# Design review: a nanobody against a LuxR-related regulator

Target, a LuxR C-terminal-related transcriptional regulator from Pseudomonadota: LKGRQLGADDYVTKPIDFDVLGTIIAARLAHVARTDVWVRDVQLNDREVETLTWVARGKTSVEIAQILALSKRTVDFHIDNAREKLGVSTRTEAAIKAVTGRLIDP

Starting nanobody: QVQLQESGGGLVQPGGSLRLSCAASGSTSSIIVMGWYRQVPGKERELVATITSGGRIRFADSARGRFTISRGNAKNTVYLQMNNLKPEDTAVYYCWSLYNDGGDSETWGQGTQVTVSS

Folding the sequences together gives this model.
């Protein structure tokens, strides 16, 4: 299965289209059964799961901060920490990998 | 419930070095991450570097390769070693921490001026 490449939202700062993200996630779920094992070594804490779930739902860091009553800085910290734990370069990749690895359920 | 005290700022020539210190007091066992932001007048505070209680380090691109961040032996003090300083590093440097007090709370130090000028 060849994956689709989502845009580089950290570089261009465009909002993620949730319908597009949802389509990419669905395609990735079909792939998950073969790659499930290697993501099991990644442990996200509750805040990382919570913030990354909202990323997968297409929310910006400002919106997530309002939803969770945190500062944008705190939200960005949790997303970046999750991204590094998942070994990926962008928050979009982190959201996709977390869904396909069943670390979050948007 | 966590207080932060910075020290170590000052005036330095281009190419020089400074070491900033930030000491935390209060509920220090609840600290999730400590680090440094900087602010040039008229601009937002921007990340420089952070270190988590577990030792994970993050740098802004502008700091990578020139700055290092570390914790002291008691783990309540964080140091920012700044080498090869440039005029564009001139800013007020703020210590920042995120800590758990039933939710995520953040706290700031009062800031220390770093000026890089020939």
């Amino acid at each position: 299965l060849k994956g689709r490449q989502l845009g580089a939202d950290d570089y261009v700062t465009k909002p993620i289209d949730f319908d597009v993200l949802g389509t990419i996630i669905a395609a990735r779920l079909a792939h998950v059964a073969r790659t499930d094992v290697w993501v099991r070594d990644v442990q996200l804490n509750d805040r990382e799961v919570e913030t990354l779930t909202w990323v997968a739902r297409g929310k910006t860091s400002v919106e997530i901060a309002q939803i969770l009553a945190l500062s944008k800085r705190t939200v960005d910290f949790h997303i970046d920490n999750a991204r590094e734990k998942l070994g990926v370069s962008t928050r979009t990749e982190a959201a996709i990998k977390a869904v396909t690895g069943r670390l979050i359920d948007p | 419930q966590v207080q932060l005290q910075e020290s170590g700022g000052g005036l330095v020539q281009p190419g020089g070095s400074l070491r900033l210190s930030c000491a935390a007091s209060g509920s220090t066992s609840s600290i999730i991450v400590m680090g440094w932001y900087r602010q040039v007048p008229g601009k937002e505070r921007e990340l420089v570097a952070t270190i988590t209680s577990g030792g994970r380090i993050r740098f802004a691109d502008s700091a990578r390769g020139r700055f290092t961040i570390s914790r002291g032996n008691a783990k309540n003090t964080v140091y920012l070693q700044m080498n090869n300083l440039k005029p564009e590093d001139t800013a007020v440097y703020y210590c920042w921490s995120l800590y758990n007090d039933g939710g995520d709370s953040e706290t700031w130090g009062q800031g220390t001026q770093v000026t890089v000028s020939s």

The site is largely helical. Target Phe77 offers an aromatic surface to all three CDR loops, flanked by target Arg47 and Arg73 near CDR3 and a polar patch, target Asp80, Asn81, Arg83 and Glu84, near CDR2.

All structures and binding effects here are computed predictions, and experiments might show otherwise. Numbering runs sequentially along each chain, and residues belong to the binder unless marked as the target's.

## 1. Ile57→Thr/Arg58→Leu/Leu98→Asn

Ile57 grazes target Glu84, Arg58 forms a salt bridge with it, and Leu98 rests against target Thr74 and Phe77. What these edits do is sharply reduce predicted binding. No reliable pose emerges, possibly because charge pairing and nonpolar packing go together.

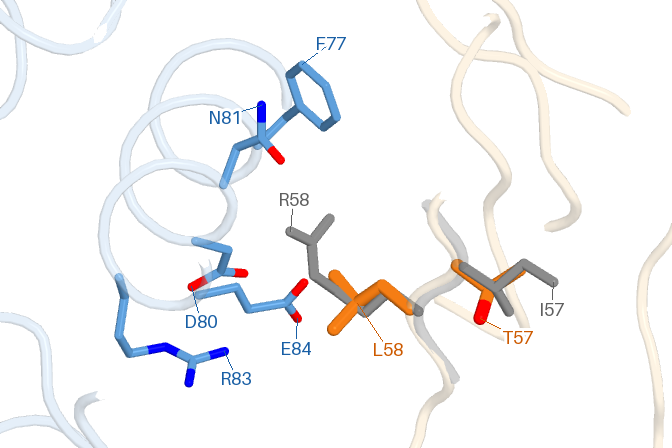
Arg58→Leu/Ile57→Thr laid onto the earlier pose near target Asp80 and Glu84, with old side chains gray, new ones orange and target residues blue. Dashes in these pictures mark polar contacts in a single prediction; the text counts only contacts that most of the models share.

## 2. Ile32→Gln/Arg56→Thr/Arg58→Asn

Ile32 contacts target Phe77, Arg56 hydrogen-bonds to target Asn81, and Arg58 pairs with target Glu84. In this model, the edits appear to leave the nanobody far worse at binding. Its placement becomes uncertain, and no single edit can be blamed.

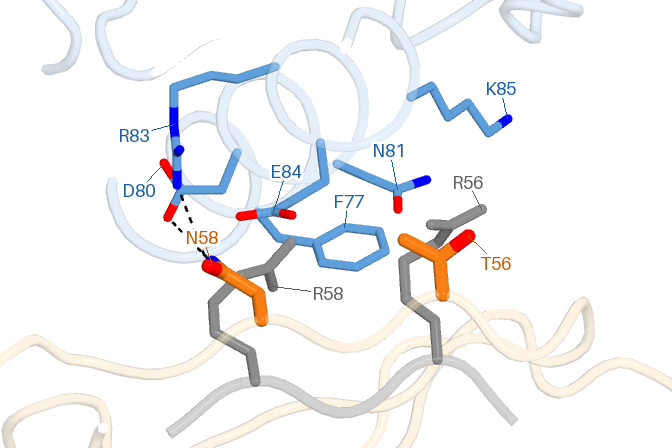
Arg56→Thr/Arg58→Asn near target Asp80, Asn81 and Glu84.

## 3. Arg56→Trp/Arg58→Asn

These arginines engage target Asn81 and Glu84. As long as both edits are included, the binder is expected to fall far short of the starting design. No dependable pose forms, perhaps because of tryptophan's bulk or the lost polar contacts.

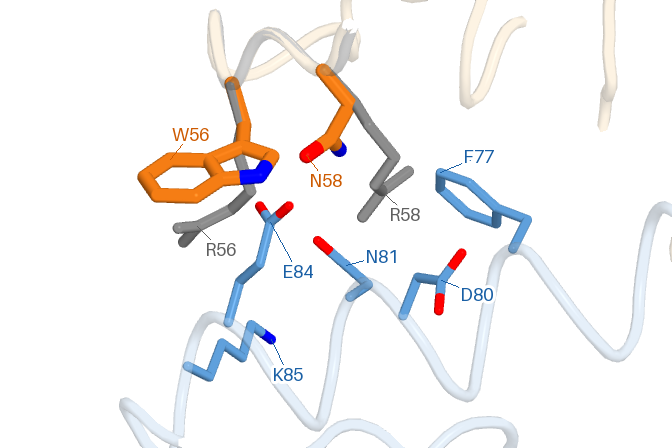
Arg56→Trp/Arg58→Asn overlaid on the earlier pose, near target Asn81 and Glu84.

## 4. Val33→Gly/Arg56→Thr/Ile57→Thr

Val33 lies against target Phe77, Arg56 bonds to target Asn81, and Ile57 brushes target Glu84. With these edits, predicted binding improves, and this becomes the working design.

Gly33 only skims target Phe77, Thr56 meets target Glu84, and Thr57 makes no lasting contact. Trp96 now reaches target Phe77, so removing valine may let the rings approach, though no edit is isolated.

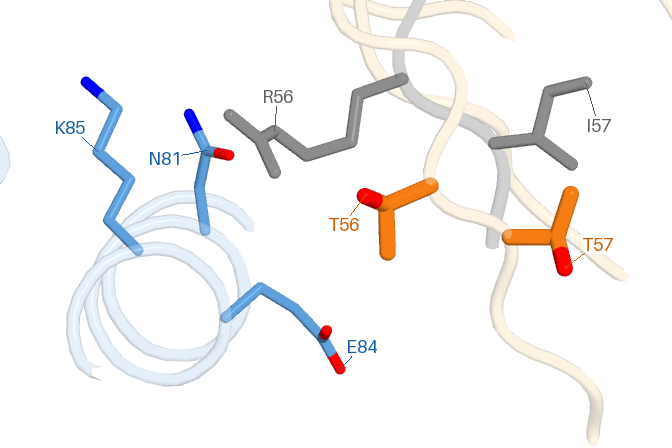
Arg56→Thr/Ile57→Thr beside target Asn81, Glu84 and Lys85.

## 5. Thr52→Ile/Asp104→Leu

Thr52 touches target Phe77, while Asp104 in CDR3 forms a salt bridge with target Arg47 and a hydrogen bond with target His78. The pair's basic effect is a steep drop in predicted binding. The pose is unresolved, plausibly because leucine can make neither polar bond.

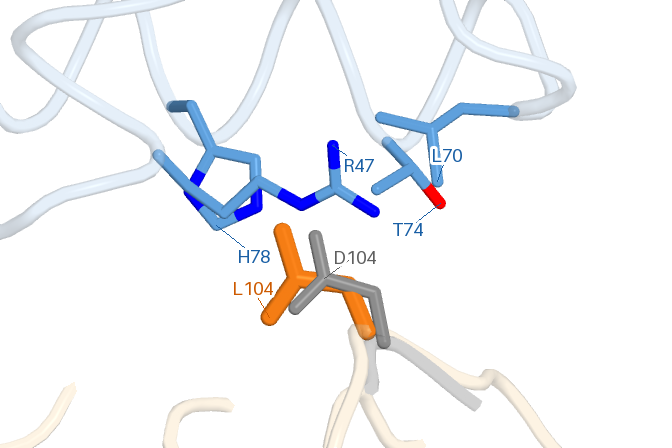
Asp104→Leu on the earlier pose, near target Arg47 and His78.

## 6. Gly33→Ser

Gly33 in CDR1 scarcely reaches target Phe77. In this model, serine appears to make the binder much weaker. It does sit against the ring, so the contacts do not explain the loss. Burying a hydroxyl may be costly; size alone seems insufficient, since the starting design accommodates valine.

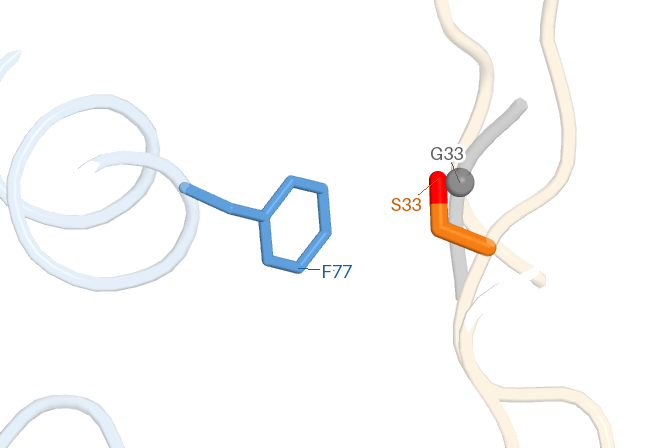
Gly33→Ser beside target Phe77.

## 7. Thr52→Ser/Leu98→Ser

Both old residues contact target Phe77, and Leu98 also meets target Thr74. As long as it carries both serines, the binder is predicted to underperform the working design.

Ser52 merely brushes target Phe77 and Asn81, and Ser98 grazes target Thr74. Thr56, Arg58 and Glu106 gain contacts, but these apparently cannot repay the lost cover over the ring.

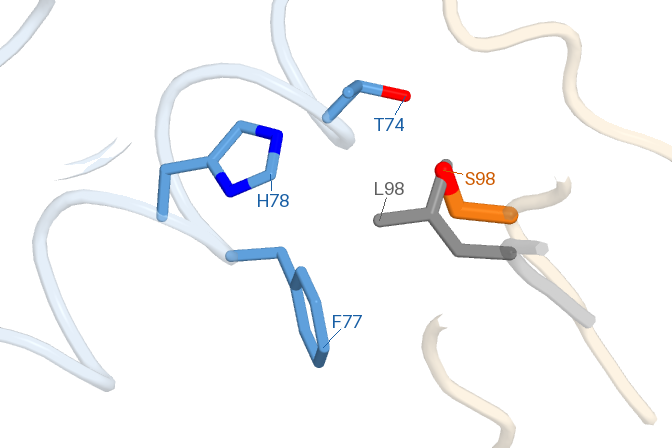
Leu98→Ser near target Thr74, Phe77 and His78.

## 8. Gly33→Thr/Thr50→Ile/Asp104→Leu

Gly33 skims target Phe77, Thr50 rests on it, and Asp104 bonds to target Arg47 and His78. With these edits, modelled binding weakens greatly. No clear pose remains, which could reflect crowding at the ring, the missing carboxylate, or both.

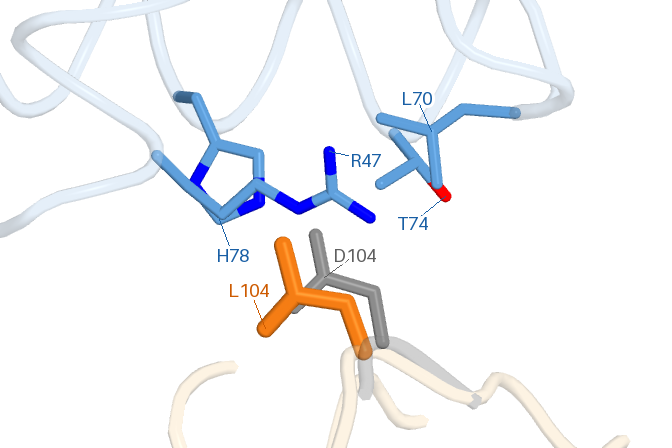
Asp104→Leu superimposed on the earlier pose, by target Arg47 and His78.

## 9. Thr56→Val/Asp104→Leu

Thr56 contacts target Glu84, and Asp104 pairs with target Arg47. What these nonpolar replacements do is cut predicted binding severely, leaving no reliable pose. Asp104→Leu is common to designs 5, 8 and 9, which implicates it, although it never appears alone.

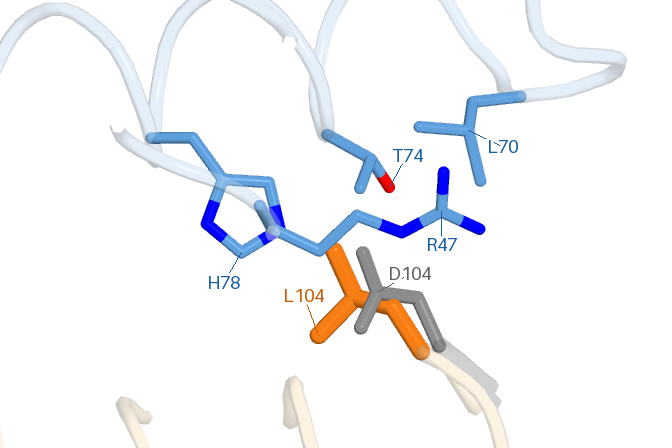
Asp104→Leu on the earlier pose, among target Arg47, Leu70, Thr74 and His78.

## 10. Thr57→Gln/Arg58→Asp

Thr57 has no stable partner, and Arg58 now forms a salt bridge with target Asp80. In this model, the pair appears to improve binding, and both edits enter the working design.

Gln57 grazes target Glu84, while Thr52 and Thr56 gain contact with target Asn81. Asp58 forms a salt bridge with target Arg83. These gains may outweigh its closeness to the like charges of target Asp80 and Glu84.

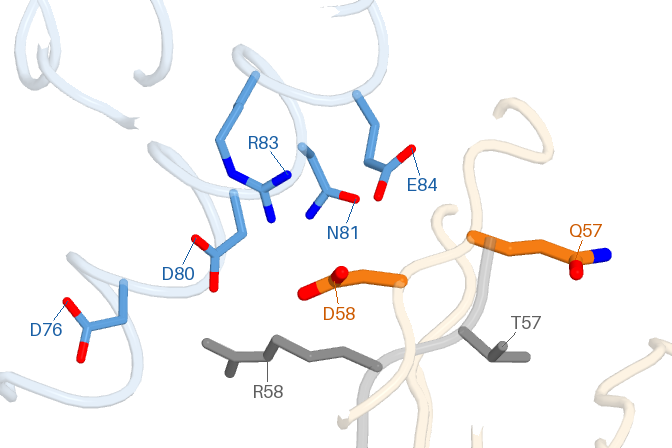
Thr57→Gln/Arg58→Asp near target Asp80, Arg83 and Glu84.

## 11. Thr52→Arg/Glu106→Asp

Thr52 lies against target Phe77 and Asn81; Glu106 hydrogen-bonds to target Ser71 and pairs with target Arg73. As long as these edits are present, predicted binding trails the working design badly. The pose is uncertain: arginine may not fit, and the shorter aspartate may not reach its partners.

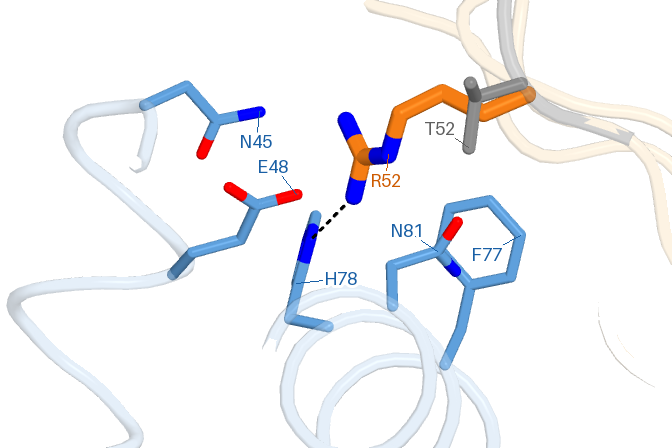
Thr52→Arg near target Phe77, His78 and Asn81.

## 12. Ile32→Leu/Glu106→Leu

Ile32 lightly touches target Phe77 and His78, and Glu106 bonds to target Ser71 and Arg73. With both leucines, computed binding falls steeply. No convincing pose appears, and losing the acid seems a likelier cause than the conservative edit at 32.

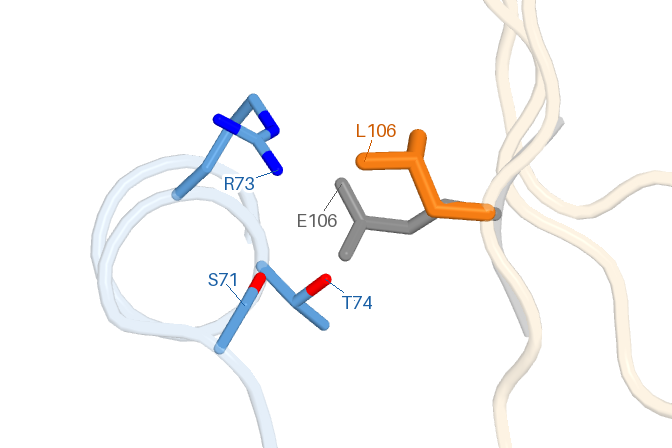
Glu106→Leu overlaid on the earlier pose, near target Ser71 and Arg73.

## 13. Gly33→Phe

Gly33 sits at the edge of target Phe77. What phenylalanine does, basically, is reduce predicted binding drastically. The binder finds no settled placement, suggesting there is no room for another ring.

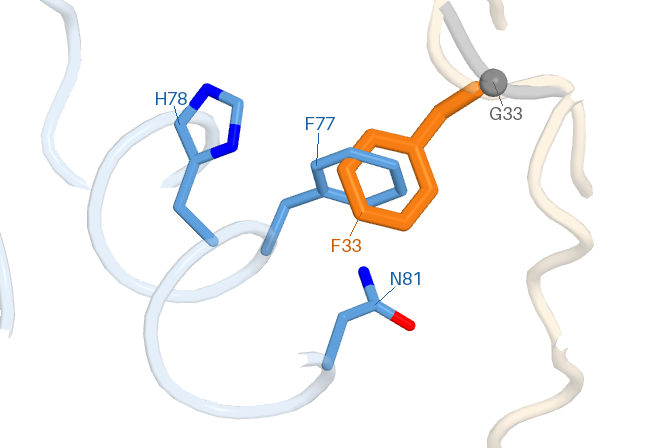
Gly33→Phe on the earlier pose, near target Phe77, His78 and Asn81.

## 14. Trp96→Gln

Trp96 in CDR3 spans target Arg73 and Phe77. In this model, glutamine appears to leave a far poorer binder, without a dependable pose. The broad indole probably suits both the arginine and the aromatic ring in a way a flexible amide cannot.

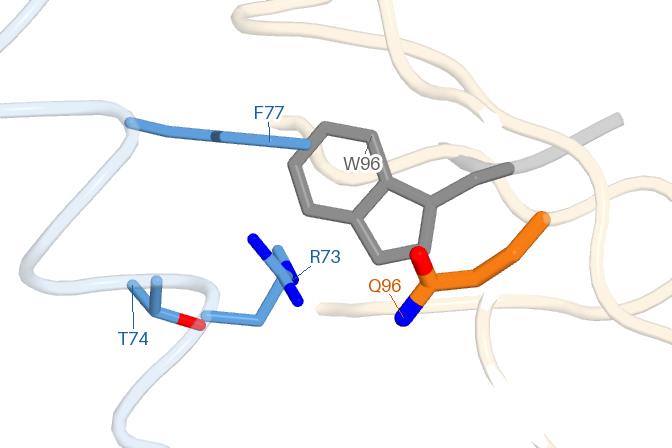
Trp96→Gln beside target Arg73, Thr74 and Phe77.

## 15. Gly33→Ala/Thr56→Lys/Asp104→Phe

Gly33 brushes target Phe77, Thr56 contacts target Asn81, and Asp104 bonds to target Arg47 and His78. As long as all three edits are included, the binder is expected to lag far behind the working design. The pose is unresolved; losing Asp104 is again suspect, though the other edits may contribute.

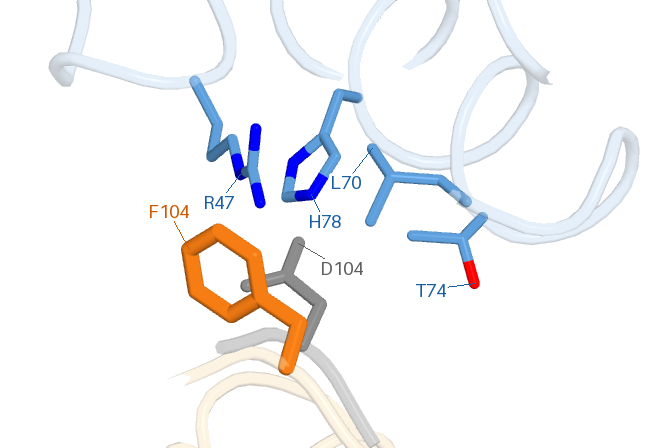
Asp104→Phe laid onto the earlier pose, near target Arg47 and His78.

## 16. Asp58→Asn

Asp58 in CDR2 pairs with target Arg83 and lies near target Asp80 and Glu84. With asparagine, predicted binding improves, and the edit joins the working design.

Asn58 hydrogen-bonds to target Asp80 and Arg83 and nestles against target Asp80 and Glu84. A neutral amide, both donor and acceptor, probably relieves repulsion while engaging either charge. The losses in designs 2 and 3 may therefore stem from its companion edits or different surroundings.

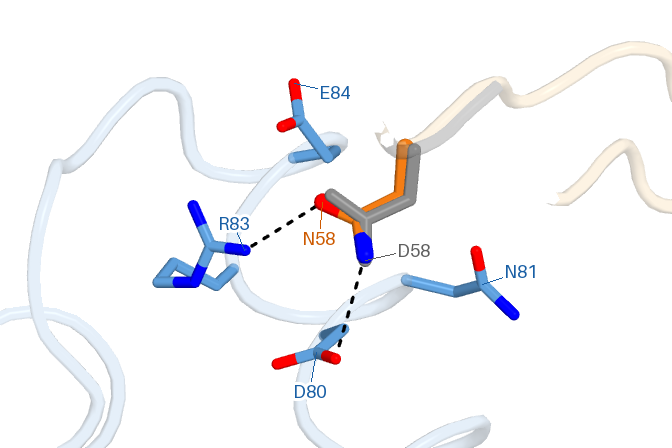
Asp58→Asn among target Asp80, Asn81, Arg83 and Glu84.

## 17. Gly33→Pro/Thr50→Ile

Gly33 skims target Phe77, and Thr50 presses against it. The effect of these edits is a large fall in predicted binding, with no trustworthy pose. Proline may distort CDR1, or isoleucine may crowd the ring.

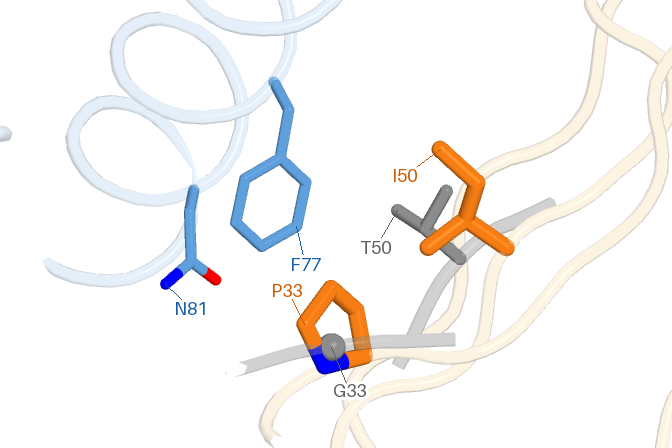
Gly33→Pro/Thr50→Ile near target Phe77 and Asn81.

## What this target wants

Design 16 is the best overall, with far better predicted binding than the start. It carries Val33→Gly/Arg56→Thr/Ile57→Gln/Arg58→Asn.

Final sequence: QVQLQESGGGLVQPGGSLRLSCAASGSTSSIIGMGWYRQVPGKERELVATITSGGTQNFADSARGRFTISRGNAKNTVYLQMNNLKPEDTAVYYCWSLYNDGGDSETWGQGTQVTVSS

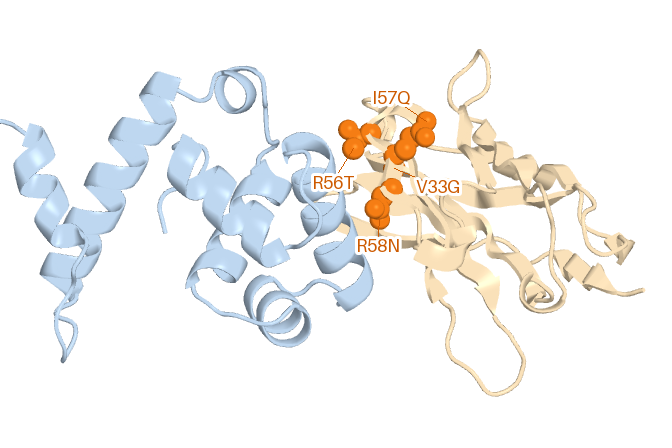
The final complex, with the target pale blue, the binder pale orange and side chains that differ from the start as orange spheres.

Around target Phe77, the predictions favor close packing by Ile32, Thr50, Thr52, Trp96 and Leu98, with glycine at 33. Single edits support Trp96 and Gly33 most directly.

At the target's basic residues, they favor acids: Asp104 for target Arg47 and His78, and Glu106 for target Arg73 and nearby target Ser71, though this evidence comes from combined edits. Framework Tyr37 and Trp108 add aromatic packing against target Arg73.

At the mixed-charge patch, they favor compact, neutral polar side chains, Thr56 and Asn58, while framework Arg64 pairs with target Glu84.

The predictions argue against nonpolar replacements for those CDR3 acids, shrinking Thr52 and Leu98 together, giving up the ring at 96, or restoring a side chain at 33.